# Shaping a nanobody interface with HypA

The target was the hydrogenase maturation factor HypA from Chloroflexus aurantiacus.

Target sequence: MHELSIAHNIVTIASDAAAEAGVDRISAVHLRIGALAGVVADALRFSFAIAAEGTPLAGAELIIEEVPVVVFCPDCNAEVTLTNPRLFRCPRCDRPCGQIVHGRELELVALETP

Starting nanobody, numbered sequentially along the chain: EVQLVESGGGLVQPGGSLRLSCAASRFSIILLTMYWVRQAPGKGLEWVSEISWNSREGKYPDSVKGRFTISRDNAKNTLYLQMNSLRPEDTAVYYCAADPFRLDGSYRPGSYDYRGQGTLVTVSS

Predicted starting complex, target first:
Amino acid sequence: MHELSIAHNIVTIASDAAAEAGVDRISAVHLRIGALAGVVADALRFSFAIAAEGTPLAGAELIIEEVPVVVFCPDCNAEVTLTNPRLFRCPRCDRPCGQIVHGRELELVALETP
Amino acid sequence: EVQLVESGGGLVQPGGSLRLSCAASRFSIILLTMYWVRQAPGKGLEWVSEISWNSREGKYPDSVKGRFTISRDNAKNTLYLQMNSLRPEDTAVYYCAADPFRLDGSYRPGSYDYRGQGTLVTVSS
């Protein structure tokens, strides 16, 4: 997933939503991006500024919630948040845990108007 | 995050009709895929209906197809479920639910990230 392609997709979807709502400007876009989504937030912001030119989203802010990696540990019977997202081991019991519950999100969750 | 509040449940005789409403607040539902799900006593959640953010047509399982109609009114920030020809097996708590738009293009089963508290529908003589 390339940040520029994601940025164009955001602009397309948000522009369509603005048209449906009868709104000519969007001031902010809310995203949730998981640590495992393979997306660099600064690169996305840069690409978004370019893609948004000449659209209702020109000058809009990206508001990004970074989602940590959460796995289910069957030995602890609990969801646990990984402190090192590259190490798939339970921080409580130190056993391997690969059942990912959160961390792969790439979601458009809200738009704001001025 | 979006807040969802269901209403319109109640007691109805078999063959009757009810219209459920789901009022959304804090954020617009315009980008959300909206769902109705239900939970009968002692059972898990059952998917009942789905309507995509950019579609006017709903999707339904065979158990309710032809009897239930989902609709959305983005201007009123409200989701509806029209339930006709109700049967005793439709008795459940009905929840309004929503998922955000996923930008990676992947299909994923509904996670129901946002959910209301539910409204009880009882279909009984």
């Amino acid at each position: 997933m390339h940040e520029l392609s994601i940025a164009h997709n955001i602009v397309t979807i948000a522009s369509d939503a603005a048209a449906e709502a009868g709104v000519d400007r969007i001031s902010a876009v809310h995203l949730r991006i998981g640590a495992l989504a393979g997306v660099v937030a600064d690169a996305l912001r840069f690409s978004f500024a370019i893609a948004a030119e000449g659209t209702p989203l020109a000058g809009a802010e990206l508001i990004i919630e970074e989602v940590p990696v959460v796995v289910f540990c069957p030995d602890c019977n609990a969801e646990v948040t990984l402190t090192n997202p590259r190490l798939f081991r339970c921080p409580r019991c130190d056993r391997p845990c690969g059942q990912i519950v959160h961390g792969r999100e790439l979601e458009l969750v809200a738009l704001e108007t001025p | 995050e979006v807040q969802l509040v269901e209403s319109g449940g109640g007691l109805v005789q078999p063959g009757g009709s009810l219209r459920l409403s789901c009022a959304a607040s804090r954020f617009s539902i315009i980008l959300l895929t909206m769902y109705w799900v239900r939970q009968a006593p002692g059972k898990g959640l059952e998917w009942v209906s789905e309507i995509s953010w950019n579609s006017r047509e709903g999707k339904y399982p065979d158990s309710v197809k032809g009897r239930f109609t989902i609709s959305r009114d983005n201007a009123k920030n409200t989701l509806y479920l029209q339930m006709n020809s109700l049967r005793p097996e439709d008795t459940a708590v009905y929840y309004c639910a929503a998922d955000p738009f996923r930008l990676d293009g992947s299909y994923r089963p509904g996670s129901y990230d946002y959910r209301g508290q539910g409204t009880l529908v009882t279909v009984s003589s």

All structures and binding effects described here were predicted by computation, and none was measured.

## The target's strand and the neighbouring helix

Round 1 changed L to M at position 103, in the binder's CDR3 loop. The leucine had rested against target I10, L106 and L108, with backbone hydrogen bonds to N9 and to the backbone of L106. The mutant was neither a better nor a poorer predicted binder, and the starting nanobody remained the working design. Methionine kept the packing and the L106 bond, added contact with target E107 and lost the bond to N9. One flexible, nonpolar side chain apparently could stand in for another.

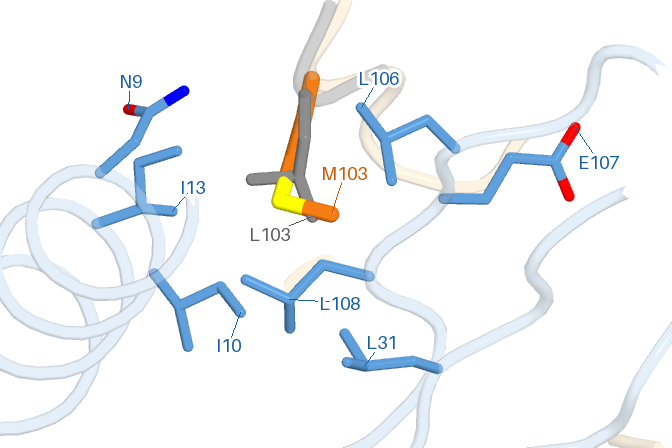
L to M at position 103, with the old side chain in gray, the new one in orange and target residues, including N9, I10, L106 and L108, in blue. Dashes in these pictures mark polar contacts in a single prediction; some don't hold up in repeat predictions, and the text doesn't count them.

Round 2 tried L to F at position 103, putting an aromatic ring where leucine had met target I10, L106 and L108. The result was a far poorer predicted binder, and leucine stayed. The nanobody could not be placed reliably on the target, so there were no new contacts to interpret. The rigid ring may have been too broad for a space that accepted leucine and methionine.

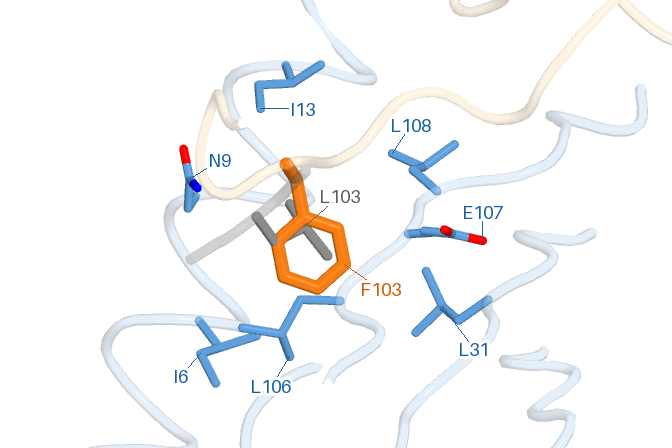
L to F at position 103, shown with target I6, N9, L106 and L108.

Round 3 moved to CDR1, with L to I at position 31. This binder leucine had touched L108, A110 and L111 on the target's strand. The mutation gave a better predicted binder, which became the working design. Isoleucine retained L108 and L111 and exchanged A110 for I13 on the target's helix, while binder F27 and I30 gained contacts with target E112 and L111, respectively. Isoleucine is the same size as leucine but branches closer to the backbone, a shape that probably fitted better between helix and strand.

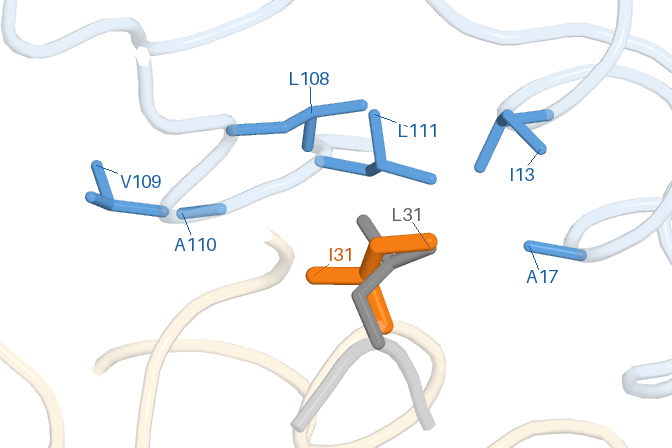
L to I at position 31, among target I13, L108, A110 and L111.

In round 4, the mutation was W to I at position 53, in CDR2. The tryptophan had lain across I13, D16 and A17 of the target's helix. This variant was a poorer predicted binder and was set aside. Isoleucine only grazed I13, and several CDR1 contacts shifted as well. The short, branched side chain likely lacked the reach to cover the helix from this position.

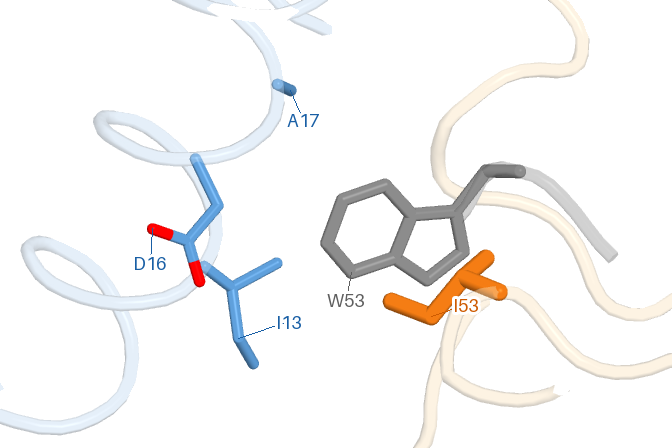
W to I at position 53, beside target I13, D16 and A17.

Round 5 changed I to R at position 30 of CDR1, where isoleucine had contacted target A17, A21 and L111. A poorer predicted binder resulted, so isoleucine was retained. Arginine made only glancing contact with target V109 and A110. Binder S28 gained a backbone hydrogen bond with target L111, but binder R102 lost its salt bridge to target E107. A charged group was probably a poor match for the nonpolar patch that isoleucine had covered.

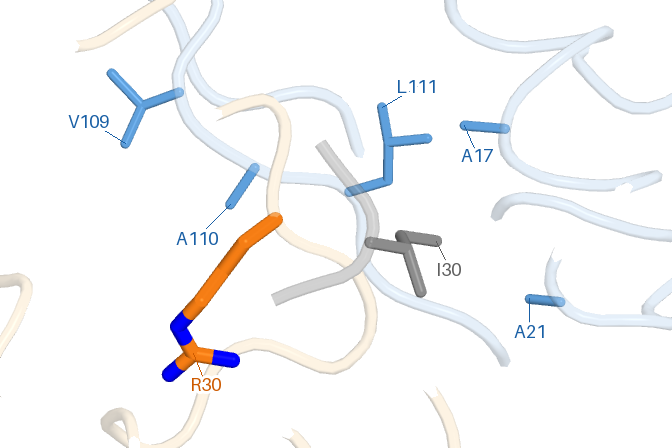
I to R at position 30, with target A17, A21, V109, A110 and L111.

Round 6 returned to CDR3 with L to Y at position 103. In the working design, the leucine lay against target I10, L106, E107 and L108 and made both of its backbone hydrogen bonds. The tyrosine variant was a far poorer predicted binder and was dropped. As with phenylalanine, no dependable bound arrangement emerged. Together, the two results suggested that this site had room for an aliphatic chain but not for an aromatic ring.

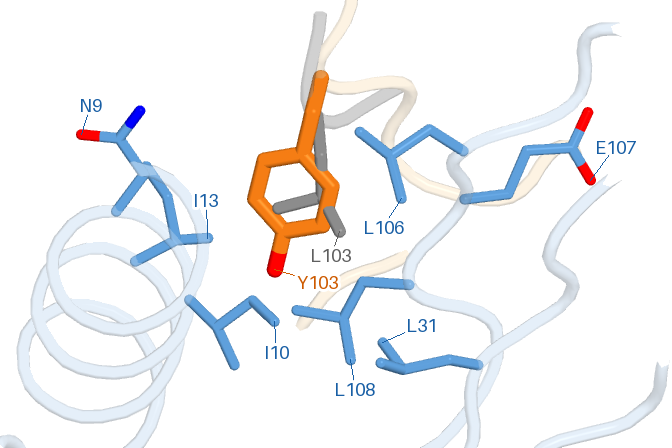
L to Y at position 103, near target N9, I10, L106 and L108.

Round 7 tested I to F at position 30, replacing the binder side chain that met target A17, A21 and L111. The mutant was about as good a predicted binder as the working design, which was left unchanged. Phenylalanine touched the same target residues. This patch seemed open enough to accept a larger nonpolar group, although the added bulk brought no evident benefit.

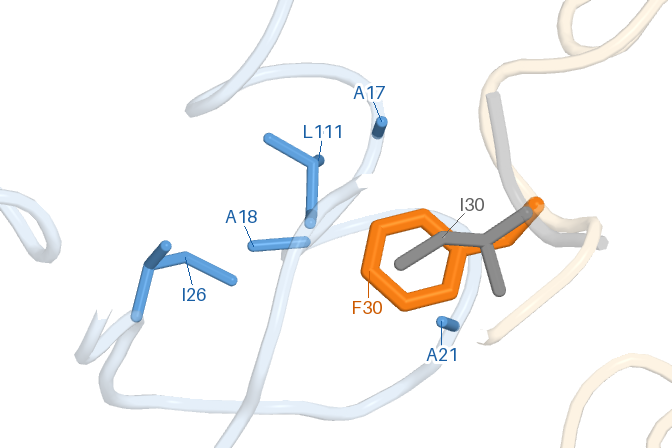
I to F at position 30, alongside target A17, A21 and L111.

## CDR3 along the strand edge

Round 8 changed R to H at position 102, where the binder's arginine had formed a salt bridge with target E107. The outcome was a comparable predicted binder, and arginine stayed. Histidine rested against E107 without the salt bridge. That charge pair therefore appeared dispensable, at least when another polar side chain took the place of arginine.

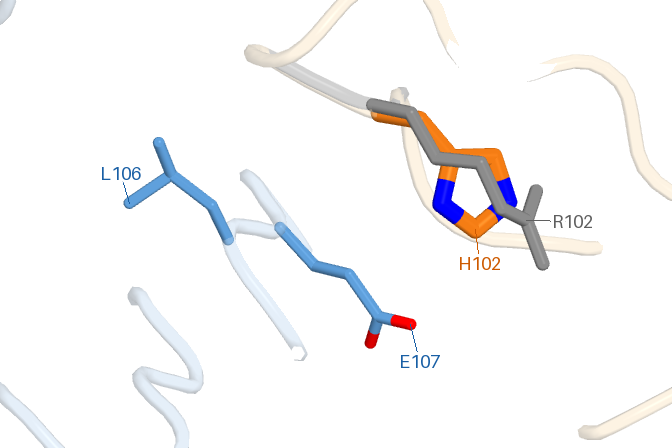
R to H at position 102, next to target L106 and E107.

Round 9 introduced F to P at position 101. The binder's phenylalanine had touched target I13 and L108 and shared a backbone hydrogen bond with L108. The proline variant was a better predicted binder and became the working design, now carrying I31 and P101. Proline kept the same partners and the hydrogen bond, which it could accept through its carbonyl oxygen. In CDR1, I31 gained target V109 and A110, I30 traded target L111 for E20, and F27 lost target H30 and E112. The contacts at position 101 did not explain the gain, but proline restricts backbone rotation and may have held the loop in a shape suited to the strand.

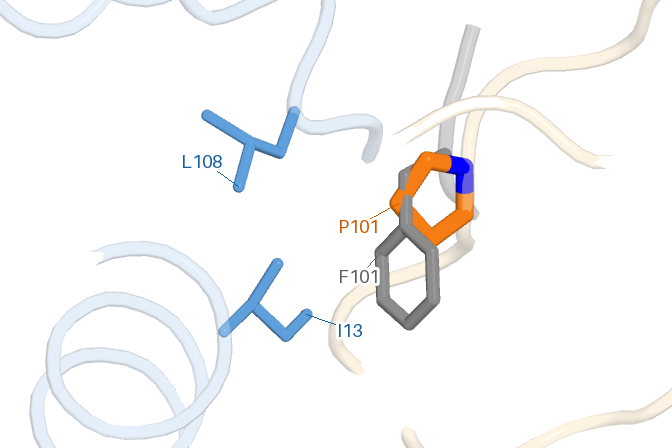
F to P at position 101, with target I13 and L108.

In round 10, the mutation was R to E at position 102. In the updated working design, this arginine donated a hydrogen bond to the backbone of target R104. Reversing the charge produced a far poorer predicted binder, which was discarded. Glutamate lost that bond and sat near the negatively charged target E107, while binder I31 lost contact with target L108 and A110. Repulsion between the two carboxylates was a likely cause.

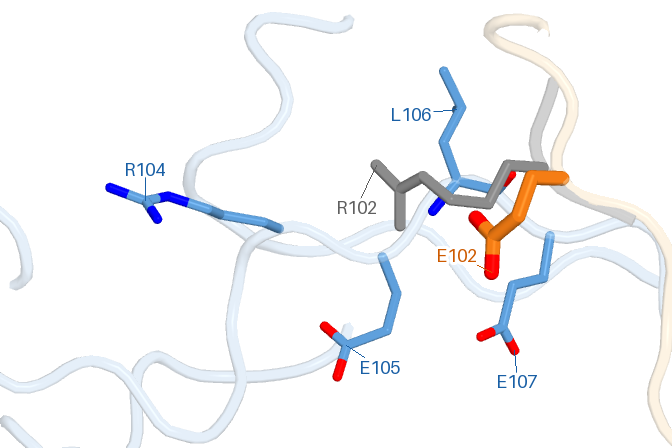
R to E at position 102, shown with target R104, E105, L106 and E107.

Round 11 tried R to I at position 102, again replacing the arginine bonded to the backbone of target R104. This mutant was a poorer predicted binder and was not kept. Isoleucine merely brushed target L106, and binder I31 lost its contact with target L108. Taken together, the variants suggested that this position, close to target E107, suited a polar side chain without a negative charge.

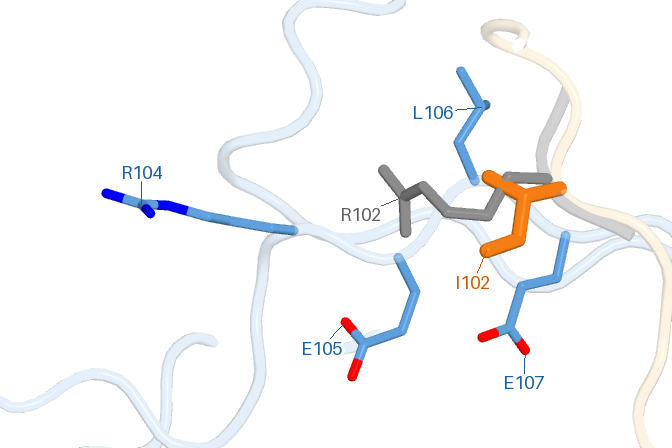
R to I at position 102, beside target R104, E105, L106 and E107.

## The surface spanning strand and helix

Round 12 changed I to F at position 31, where the binder's isoleucine had contacted target I13, L108, V109 and A110. Phenylalanine made the nanobody a far poorer predicted binder, so isoleucine remained. The prediction offered no trustworthy placement of the complex. A plausible reading was that the ring overfilled the space between helix and strand, although the neighbouring binder position 30 had tolerated it.

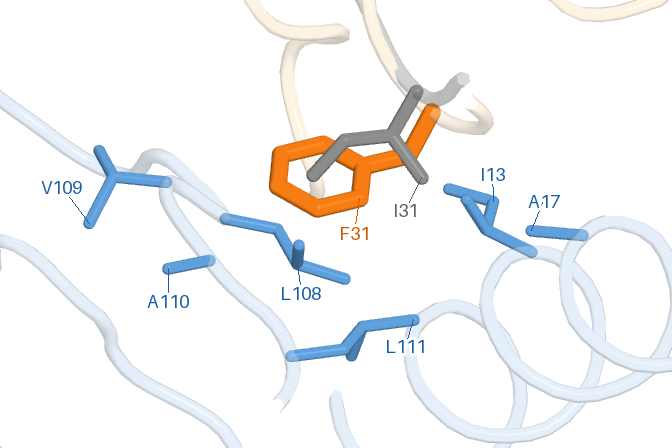
I to F at position 31, among target I13, L108, V109 and A110.

Round 13 tested P to K at position 100 in CDR3. The proline had sat against target E107 and V109. The variant was a far poorer predicted binder and was rejected. Lysine kept the V109 contact and formed a salt bridge with E107, but also approached the positively charged target R32. That repulsion, the loss of proline's rigidity, or both may have outweighed the salt bridge. A new charge has to be judged against all of its neighbours.

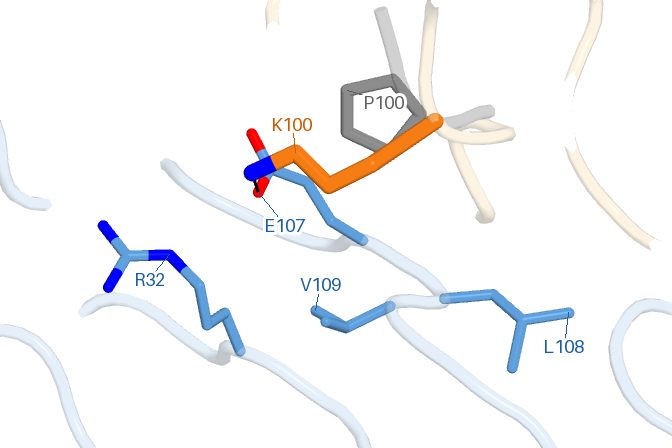
P to K at position 100, near target R32, E107 and V109.

Round 14 made the mutation I to L at position 31, restoring the starting residue with binder P101 now present. The isoleucine had touched target I13, L108, V109 and A110. The reversion was a poorer predicted binder, and the working design kept isoleucine. Leucine contacted target A17, L108, A110 and L111 but missed I13 and V109. In agreement with round 3, the preferred isomer was the one that touched I13, which supported the idea that branch position mattered.

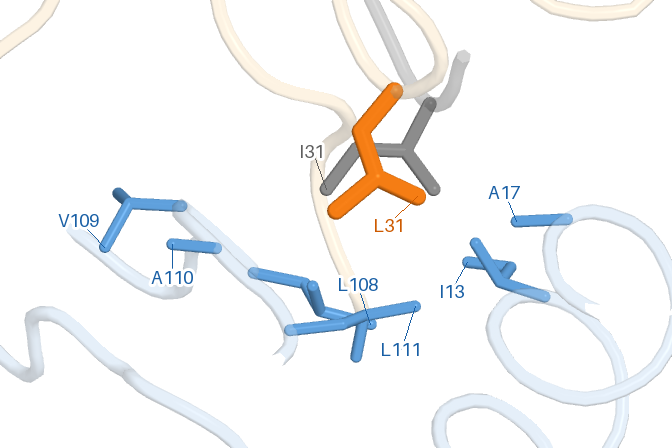
I to L at position 31, with target I13, A17, L108, A110 and L111.

Round 15 applied the same exchange one residue earlier, I to L at position 30, where isoleucine now met target A17 and E20. As a predicted binder, the mutant was essentially level with the working design, and it was not carried forward. Leucine kept both contacts. With isoleucine, leucine and phenylalanine faring alike and arginine worse, nonpolar character seemed to matter more here than exact shape.

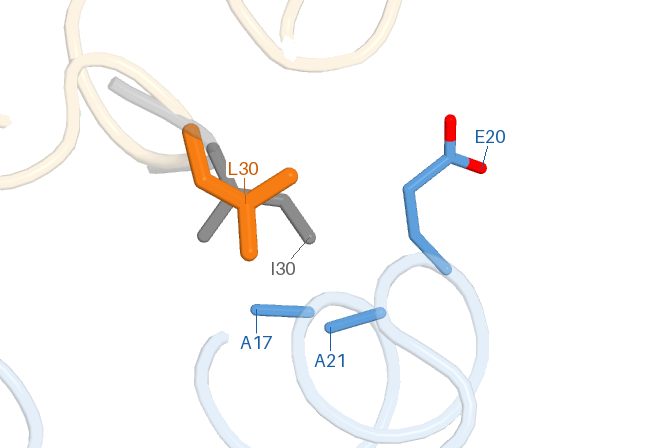
I to L at position 30, alongside target A17, E20 and A21.

Round 16 introduced I to P at position 31, replacing the side chain that spanned target I13, L108, V109 and A110. The result was a far poorer predicted binder, and the working design stood. Proline retained only a faint contact with I13, and binder L103 lost its packing against target N9 and L108. The compact ring probably left the site underfilled and may also have distorted CDR1.

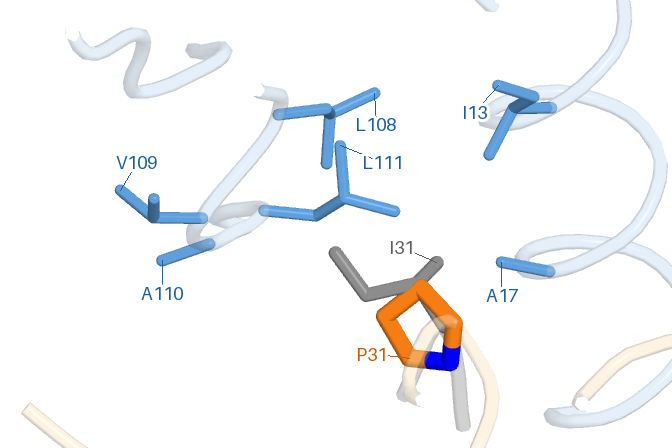
I to P at position 31, shown with target I13, L108, V109 and A110.

Round 17 changed W to M at position 53 in CDR2. In this working design, the tryptophan touched only target I13. Methionine gave a better predicted binder and was adopted. It lay against target I13, D16 and A17, the stretch that tryptophan had covered in an earlier working design. Its long, unbranched chain probably offered the reach that isoleucine had lacked, while adapting to the helix more readily than a rigid ring.

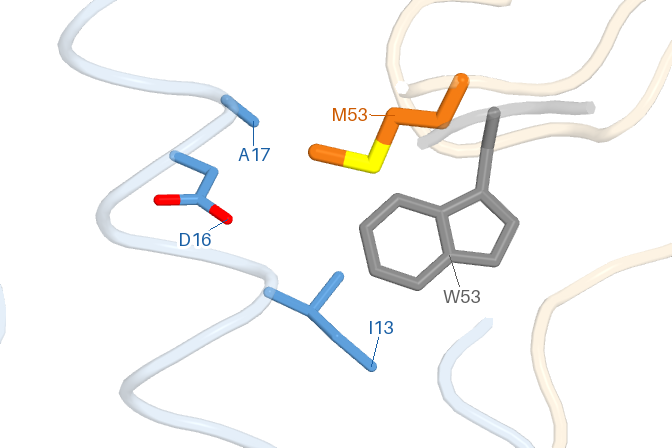
W to M at position 53, beside target I13, D16 and A17.

## The interface as a whole

The best design combined L to I at position 31, W to M at position 53 and F to P at position 101. It was a far better predicted binder than the starting nanobody, although its interface was modelled with only moderate confidence.

Final sequence: EVQLVESGGGLVQPGGSLRLSCAASRFSIIILTMYWVRQAPGKGLEWVSEISMNSREGKYPDSVKGRFTISRDNAKNTLYLQMNSLRPEDTAVYYCAADPPRLDGSYRPGSYDYRGQGTLVTVSS

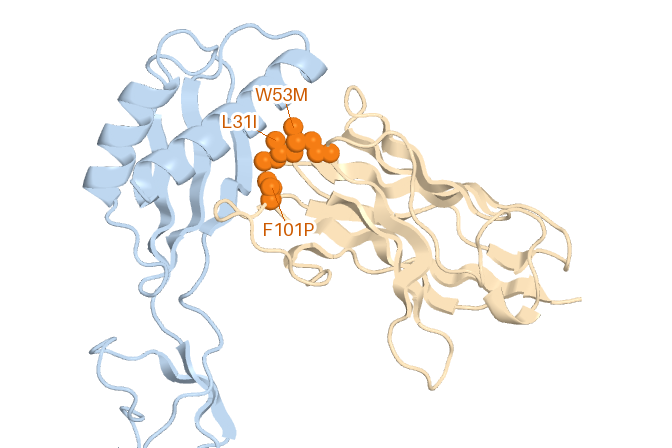
The final complex, with the target in pale blue, the binder in pale orange and the side chains that differ from the start as orange spheres.

The predictions favored a binder that covered the largely nonpolar surface between the target's helix, around I10, I13 and A17, and its strand from L106 to L111. Binder positions 101 and 103 made backbone hydrogen bonds to that strand, with proline preferred at 101 and leucine or methionine at 103. Proline was also the better of the two residues compared at 100. Isoleucine at binder position 31 bridged strand and helix, while a flexible methionine at 53 and a nonpolar residue at 30 covered the helix. Position 102 accepted arginine or histidine. In the final model, binder R56 also formed a salt bridge with target E20, and binder D113 remained near the like-charged target E107, but neither position was tested.

The predictions weighed most heavily against aromatic rings at binder positions 31 and 103, proline at 31, lysine at 100 and glutamate at 102. They also disfavored arginine at 30, leucine at 31 and isoleucine at 53 or 102. Overall, they favored closely fitted aliphatic side chains, preserved backbone pairing with the strand, and no new charge placed beside a like charge on the target.